Designing a minibinder for a Cellvibrio immunity protein

How does a small protein grip a surface where acidic side chains lie among aromatic rings and exposed backbone? Charged and polar groups give up water when they are covered, so they need well-placed partners, while rings need a surface to rest against. This is the problem posed by our target, an Immunity protein 30 domain-containing protein from Cellvibrio.

Target sequence: MNNISFEDSWIFLAMKYAENESQDYYTRLIGYCDSINHAIPAYGDFIATYNKLLYISAIKNEEGMVKILEFGNAIYEAALKKRAQDSQPWELVELICTELKPYKLKSACRQAPLSEQEYLAAIDRYKNINL

Starting binder, 82 residues: MEMSLEELKEYLRKAVEEDPKVREAVEKILERRGEDMSKSELTFEAEEGSGSHRLMVVVKNLDDGRYQNIPQSSIKDYLEEQ

Computed backbone of the complex, before any changes:
Amino acid sequence: MNNISFEDSWIFLAMKYAENESQDYYTRLIGYCDSINHAIPAYGDFIATYNKLLYISAIKNEEGMVKILEFGNAIYEAALKKRAQDSQPWELVELICTELKPYKLKSACRQAPLSEQEYLAAIDRYKNINL
Amino acid sequence: MEMSLEELKEYLRKAVEEDPKVREAVEKILERRGEDMSKSELTFEAEEGSGSHRLMVVVKNLDDGRYQNIPQSSIKDYLEEQ
Repeated sequence: MNNISFEDSWIFLAMKYAENESQDYYTRLIGYCDSINHAIPAYGDFIATYNKLLYISAIKNEEGMVKILEFGNAIYEAALKKRAQDSQPWELVELICTELKPYKLKSACRQAPLSEQEYLAAIDRYKNINL
Repeated sequence: MEMSLEELKEYLRKAVEEDPKVREAVEKILERRGEDMSKSELTFEAEEGSGSHRLMVVVKNLDDGRYQNIPQSSIKDYLEEQ
């Protein structure tokens, strides 16, 4: 069963925060992941989340970058409406997870917006910026 | 009687150290992230929020000193999907 998880919600929030980035997009996205949850998602987990979010039409691929669709923005806004003042980013991730949990998945094809090699290179660039 | 944050951290530590399924979940999450648990130092922490908290495994890579977090909710999610 392909349920939406905390990991999916964390990566989704990072995608939302990165939606206006264009230069070195995946390095920036990885930075948002680290800022939110103090971790960098594995490529396989990122791809799994990417495909789940594509399936429910929360995101799309636009020229190799992730863009948030109307449904995804509605999820984010619903979570933000419930957010307490001065809450931590991980608390918003939990609210997003609650908003996403009703949406169940069927089997889906594995699509990839970038190769594992490109993703690992983006991680390496991120780590070199934050020495 | 409610458990203190310290008692909750100790409960998580014991689960990771003594429950093979929990330990495997942490190992697999780390492995997917390119980390080797045997080359890492694990501590067990709480992160305070605005009226709540979360428990997590804090993983220090002993080669480069970088940290990453595995929240308890991620461990639970992994176990539920197995």

Every structure and every effect on binding described here is computed rather than measured. Each design edits the working design, meaning the best binder so far, and edited residues always belong to the binder.

1. What does Arg33→Gln/Arg54→Phe do? Arg33, in helix 2, forms a salt bridge with target Glu7. Arg54, in strand 2, hydrogen-bonds to target Asn37 and lies against target Trp90. Prediction: Predicted affinity falls sharply. The binder has no reliable placement, so its new contacts are unknown. Glutamine cannot form a salt bridge and phenylalanine lacks arginine's hydrogen-bond donors, so either edit could be responsible.

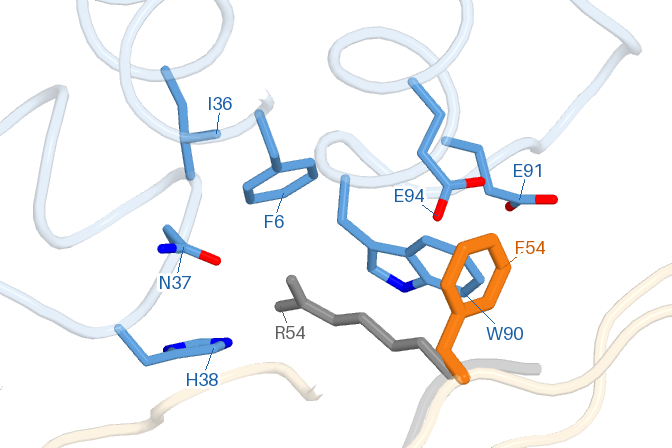
Arg54→Phe, overlaid on the earlier pose near target Asn37 and Trp90, with the old side chain gray, the new one orange and target residues blue. The close-ups each come from a single predicted structure, whose polar contacts are dashed; some don't hold up in repeat predictions, and the text doesn't count them.

2. What about Arg33→Gln alone, giving target Glu7 a neutral neighbour in place of its salt-bridge partner? Prediction: Predicted binding is weaker, and the placement is again uncertain. The lost charge pairing is a likely cause. The drop is smaller than in design 1, suggesting that Arg54→Phe adds a cost of its own there.

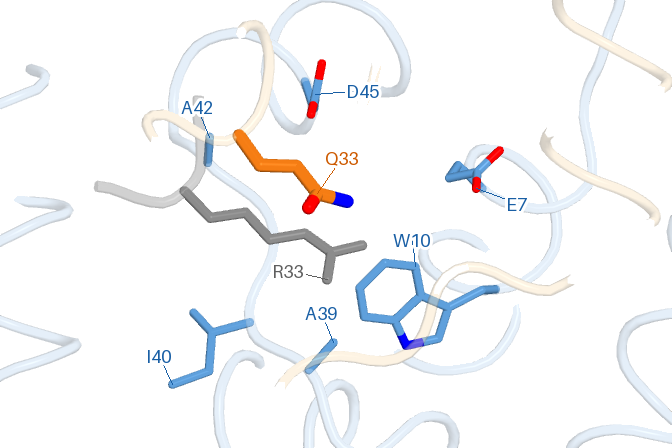
Arg33→Gln beside target Glu7, Trp10 and Ala42.

3. How does Arg54→Phe/Asn69→Ile fare? Arg54 meets target Asn37 and Trp90, while Asn69, in strand 3, rests against target His38 and shares a backbone-to-backbone hydrogen bond with it. Prediction: Predicted affinity decreases greatly, with no dependable bound structure. Hydrophobic side chains may leave this polar patch short of partners, although the individual costs cannot be separated.

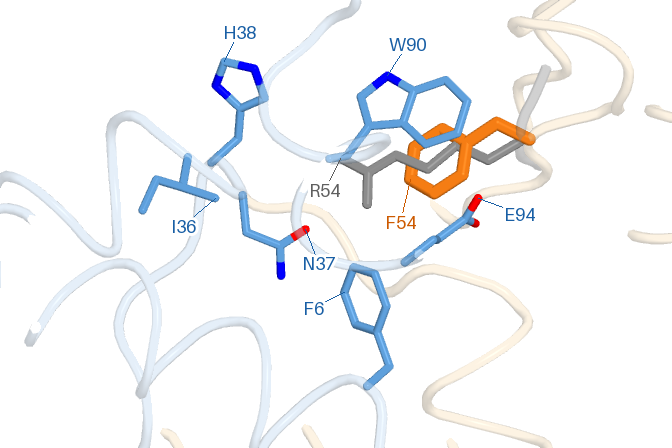
Arg54→Phe, overlaid on the earlier pose near target Asn37, His38 and Trp90.

4. What follows from Arg33→Lys/Arg66→Glu? Arg33 pairs with target Glu7. Arg66, in strand 3, lies along target Lys127 and hydrogen-bonds to its backbone. Prediction: The pair is expected to hurt binding, and the new contacts cannot be read reliably. Lysine keeps the charge but may lack arginine's reach, and glutamate cannot donate a hydrogen bond to a backbone carbonyl. Either could explain the loss.

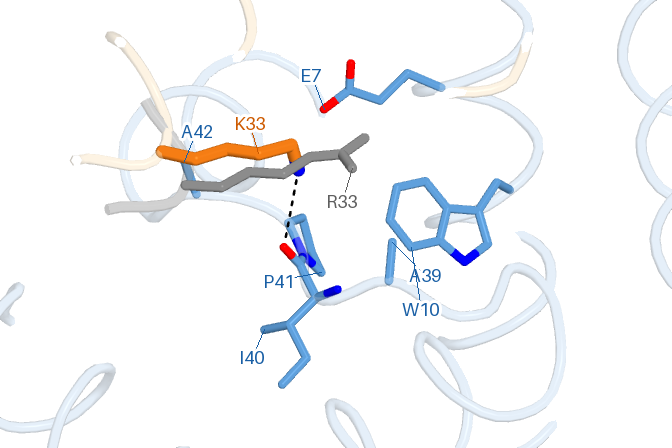
Arg33→Lys near target Glu7, Trp10 and Ala42.

5. What happens with Arg66→Tyr, which puts an aromatic ring where arginine meets target Lys127? Prediction: Predicted affinity increases, and this becomes the working design. Tyr66 hydrogen-bonds to target Asp34 and nestles among target Asp34, Ile40, Lys127 and Leu131, though binder Pro71 loses contact with target Phe6. The ring probably suits this partly nonpolar patch, and it removes a positive charge from beside a lysine.

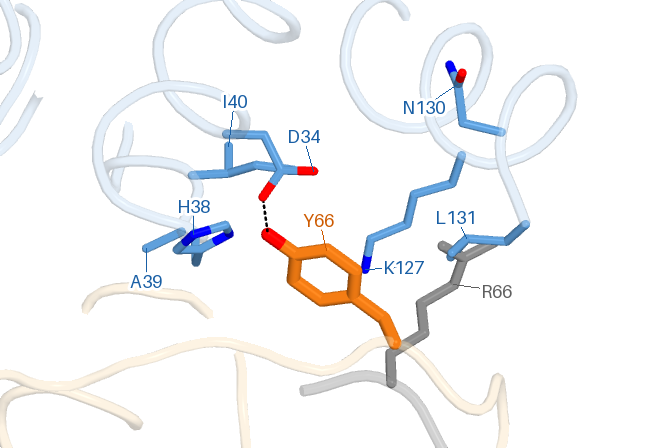
Arg66→Tyr among target Asp34, Ile40, Lys127 and Leu131.

6. Ser73, in helix 3, only grazes target Phe6. What does Ser73→Arg change? Prediction: Predicted binding is stronger, and Arg73 joins Tyr66 in the working design. The arginine lies against target Phe6 and forms a salt bridge with target Glu94. Its long, charged side chain seems to serve both ring and acid, outweighing the nearby positive charge of target Lys101 and the loss of binder Tyr66's contact with target Ile40.

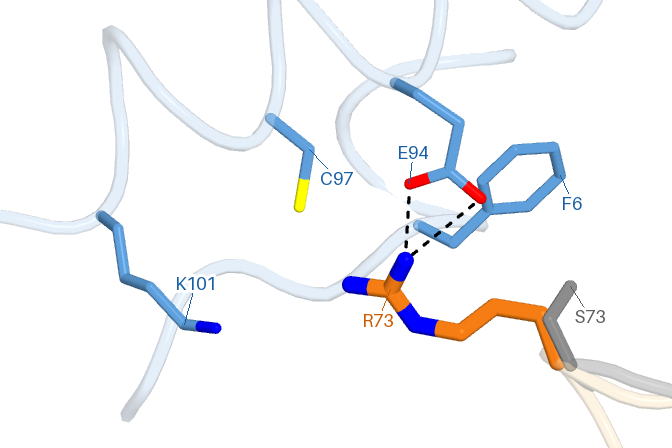
Ser73→Arg with target Phe6, Glu94 and Lys101.

7. Glu80, further along helix 3, has no lasting contact with the target. What is the effect of Glu80→Ala? Prediction: Predicted affinity is about the same, and the edit is not kept. Ala80 also finds no steady partner, which probably explains the indifference. Binder Ser52 loses its hydrogen bond to target Glu91 at no evident cost.

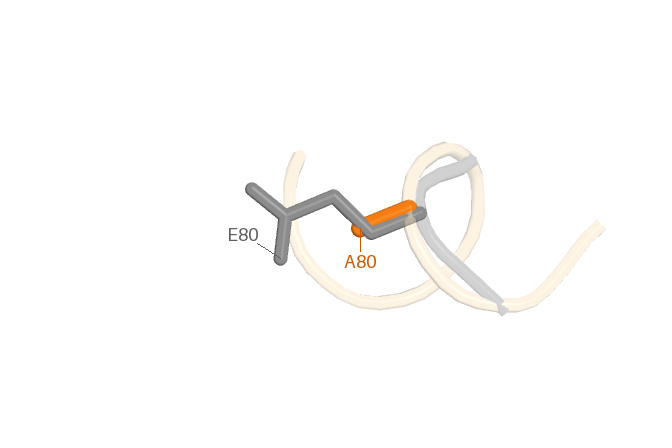
Glu80→Ala, with no target residue close enough to draw.

8. Ser52, in a loop, hydrogen-bonds to target Glu91. What comes of adding a methyl group through Ser52→Thr? Prediction: Predicted binding hardly changes, so Ser52 stays. Thr52 leans on target Trp90 instead of bonding to Glu91, and the side chain of binder Ser50 also loses its bond to that glutamate. The added packing may roughly offset the lost polar contacts.

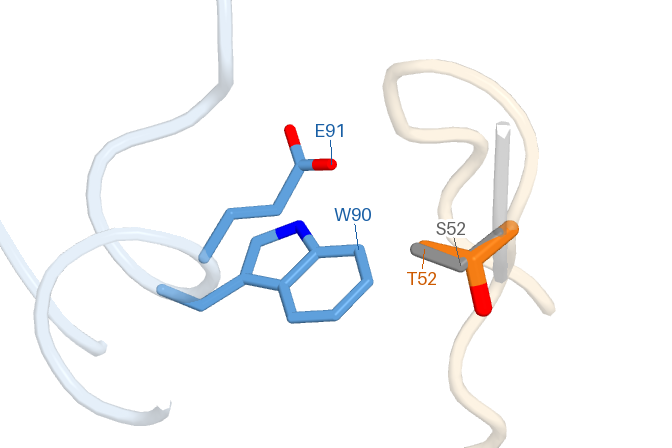
Ser52→Thr beside target Trp90 and Glu91.

9. How does the binder respond to Ser50→His/Tyr67→Trp? Loop residue Ser50 hydrogen-bonds to target Glu91 through both backbone and side chain, and Tyr67, in strand 3, just brushes target His38. Prediction: Predicted affinity rises, and both edits enter the working design. His50 keeps the bonds to Glu91, fits against target Ala84 and Ser87, and hydrogen-bonds to the backbone of target Gln85. Trp67 settles against His38. Elsewhere, binder Arg33 and Pro71 gain contact with target Ala42 and Phe6 respectively, binder Asn69 trades its packing against His38 for a bond to the backbone of target Asn37, and binder Ser52 lets go of Glu91. The larger rings plausibly fill the interface better, but neither can be credited alone.

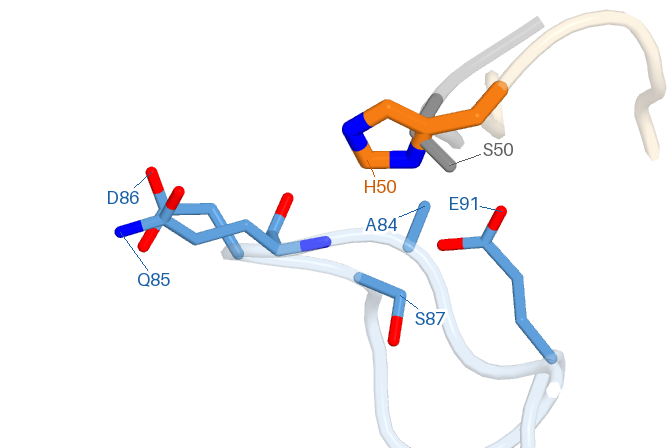
Ser50→His with target Ala84, Gln85, Ser87 and Glu91.

10. Ser52 now only skims target Trp90 and Glu91. What does Ser52→Thr do in this setting? Prediction: Predicted affinity holds level, and the working design is unchanged. Thr52 again rests on Trp90, so this small contact appears to be worth little even when serine has no hydrogen bond to give up.

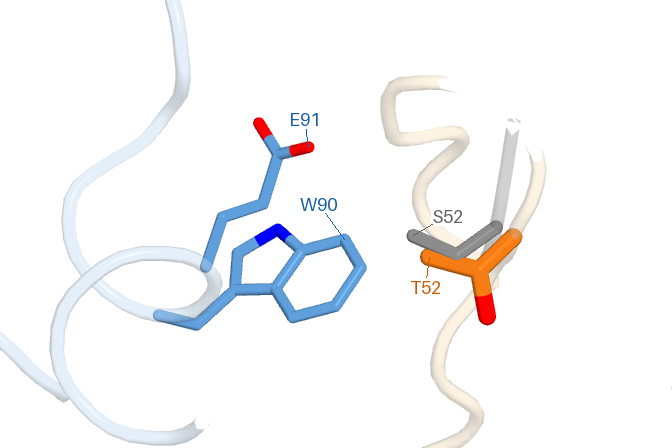
Ser52→Thr near target Trp90 and Glu91.

11. What results from His50→Tyr/Arg54→Lys? His50 engages target Ala84, Gln85, Ser87 and Glu91, and Arg54 engages target Asn37 and Trp90. Prediction: Predicted binding is much weaker. Tyr50 retains the packing and the backbone bond to Glu91 but lacks histidine's side-chain bonds to Gln85 and Glu91. Lys54 makes the same kinds of contact as arginine. The missing bonds are a plausible cause, though lysine may also be a poorer substitute than its contacts suggest.

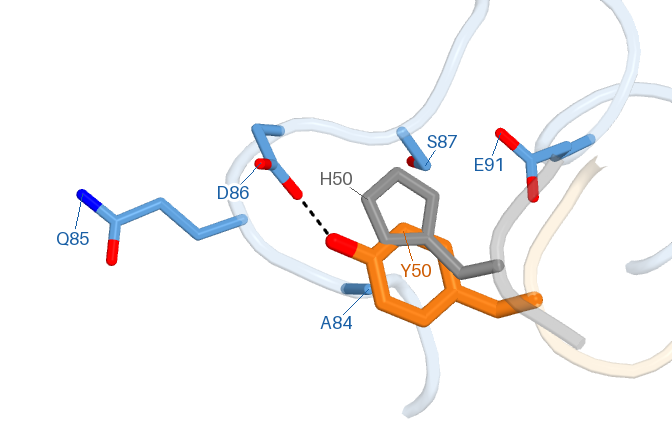
His50→Tyr beside target Ala84, Gln85, Ser87 and Glu91.

12. His53, in strand 2, makes glancing contact with target Trp90. Where does His53→Phe lead? Prediction: Predicted affinity is essentially unchanged, and His53 stays. Phe53 remains at the fringe of Trp90, probably too peripheral for greater hydrophobicity to count. Other contacts shuffle, with binder Ser52 replacing the His50 side chain as a partner for target Glu91.

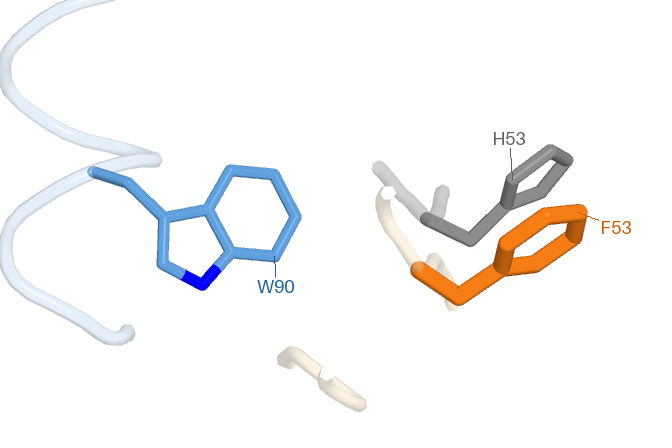
His53→Phe near target Trp90.

13. Leu8, in helix 1, has no steady target partner. What does a positive charge do here, through Leu8→Lys? Prediction: Predicted binding stays about the same, and the edit is set aside. Lys8 likewise makes no lasting contact. Binder Ser52 gains a hydrogen bond to the target while binder Glu47, His50 and Asn69 lose such bonds, distant shifts that the contacts at position 8 do not explain.

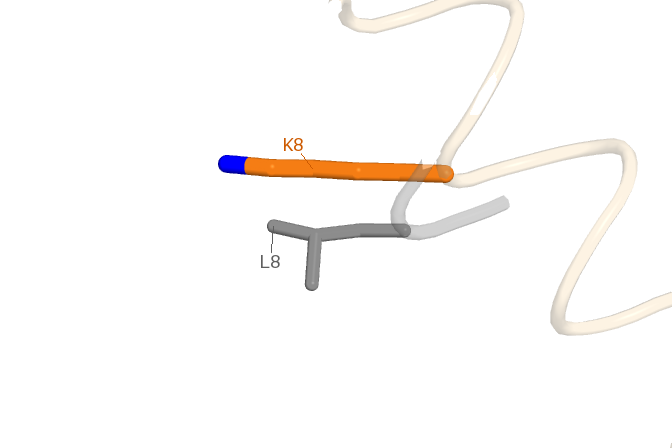
Leu8→Lys, with no target residue near enough to show.

14. Arg33 now touches target Ala42 as well as pairing with target Glu7. What happens when Arg33→Glu reverses its charge? Prediction: Predicted affinity falls steeply, and no trustworthy binding arrangement emerges. Attraction to Glu7 has probably become repulsion.

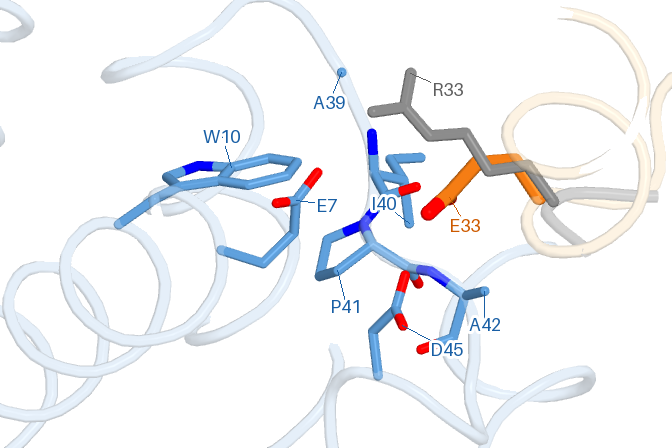
Arg33→Glu, overlaid on the earlier pose near target Glu7, Ala42 and Asp45.

15. How does Arg33→Tyr fare, offering a ring where arginine meets target Glu7 and Ala42? Prediction: This edit is expected to hurt binding greatly. Tyr33 lies against target Ala39 and Pro41, and the salt bridge to Glu7 is gone. Binder Asp64 gains a salt bridge with target Lys127, among other additions, but binder His50, Asn69 and Pro71 lose contacts. Packing apparently cannot replace arginine's charge pairing.

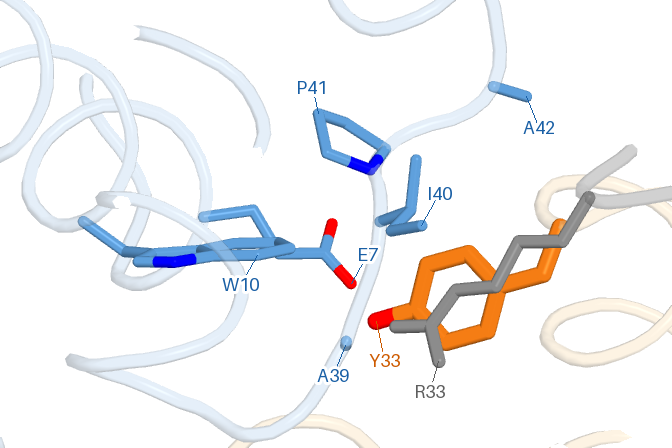
Arg33→Tyr among target Glu7, Ala39 and Pro41.

16. Loop residue Gly49 lightly touches target Trp90 and Glu91. What does giving it a side chain, Gly49→Leu, bring? Prediction: Predicted affinity decreases by a large margin. Leu49 contacts target Gln88, Trp90 and Glu91, but binder His50 loses its backbone hydrogen bond to Glu91. Glycine's small size and flexibility may permit the loop shape that this bond requires.

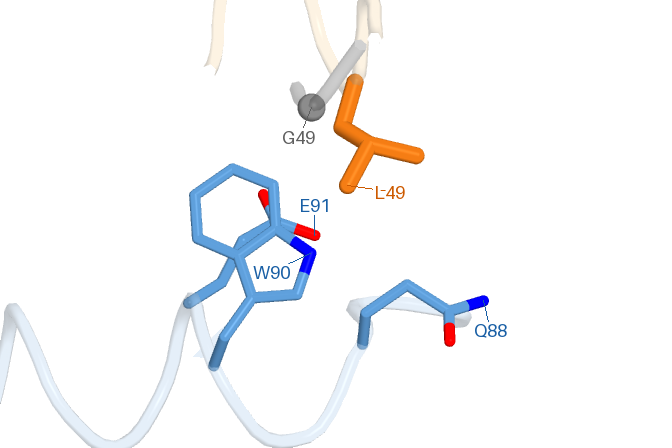
Gly49→Leu with target Gln88, Trp90 and Glu91.

17. Glu47, in strand 1, hydrogen-bonds to target Trp90. What is the effect of Glu47→Lys? Prediction: Predicted binding is weaker. Lys47 scarcely contacts Trp90, and binder Arg33 loses its contact with target Ala42. The likely reason is that tryptophan's ring NH needs a hydrogen-bond acceptor, which glutamate supplies and lysine does not.

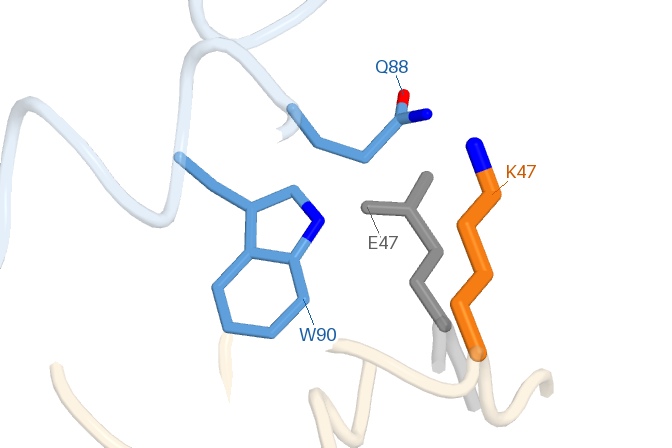
Glu47→Lys beside target Gln88 and Trp90.

18. What does His50→Gly/Arg54→Tyr do? His50 spans target Ala84, Gln85, Ser87 and Glu91, while Arg54 meets target Asn37 and Trp90. Prediction: Predicted affinity falls. Gly50 keeps only the backbone bond to Glu91. Tyr54 still bonds to Asn37 and touches Trp90, and it also reaches target Phe6. Losing histidine's contacts may outweigh anything tyrosine adds, but neither edit is tested alone.

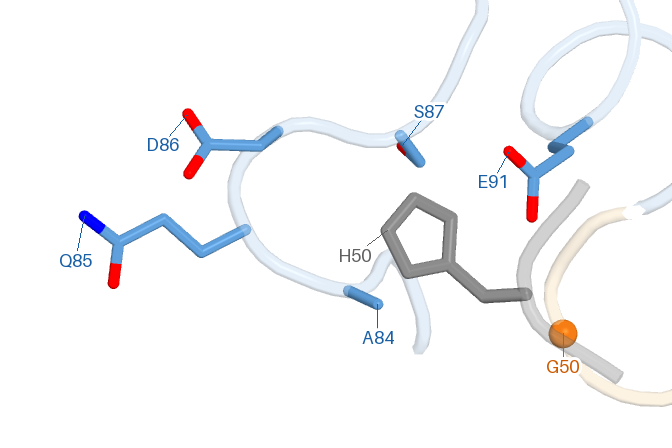
His50→Gly near target Ala84, Gln85, Ser87 and Glu91.

The best design overall is design 9, which carries Ser50→His/Arg66→Tyr/Tyr67→Trp/Ser73→Arg. Its predicted binding is much stronger than the starting binder's, and its interface is modelled with confidence.

Final sequence: MEMSLEELKEYLRKAVEEDPKVREAVEKILERRGEDMSKSELTFEAEEGHGSHRLMVVVKNLDDGYWQNIPQRSIKDYLEEQ

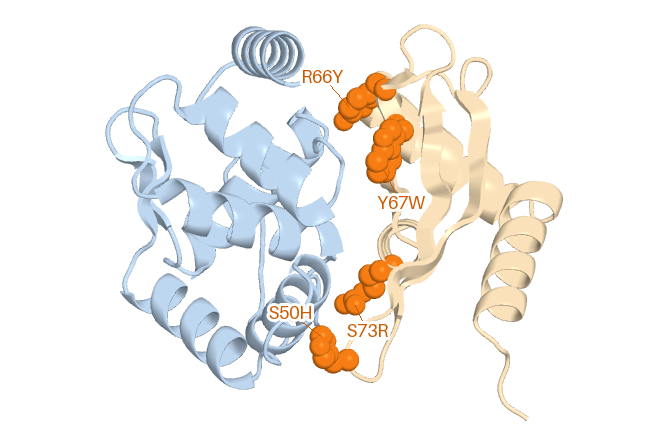
The whole final complex, with the target pale blue, the binder pale orange and the side chains that differ from the start as orange spheres.

What, then, does this target want? The predictions favor arginines at binder positions 33 and 73, facing target Glu7 and Glu94, and tyrosine at 66, against target Lys127 and Leu131. They favor His50, for packing and hydrogen bonds around target Gln85 and Glu91, together with Trp67 against target His38. Around target Trp90, they favor an acceptor at binder position 47, glycine at 49 and probably arginine at 54, although that position is only ever edited alongside another. Binder strand 3 adds backbone pairing between its Asn69 and target His38.

The edits tried at binder positions 8, 52, 53 and 80 make little predicted difference. The predictions disfavor a neutral or acidic residue at 33, lysine at 47, bulk at 49, and, more broadly, extra packing that comes at the expense of the salt bridge to target Glu7 or the binder loop's backbone bond to target Glu91.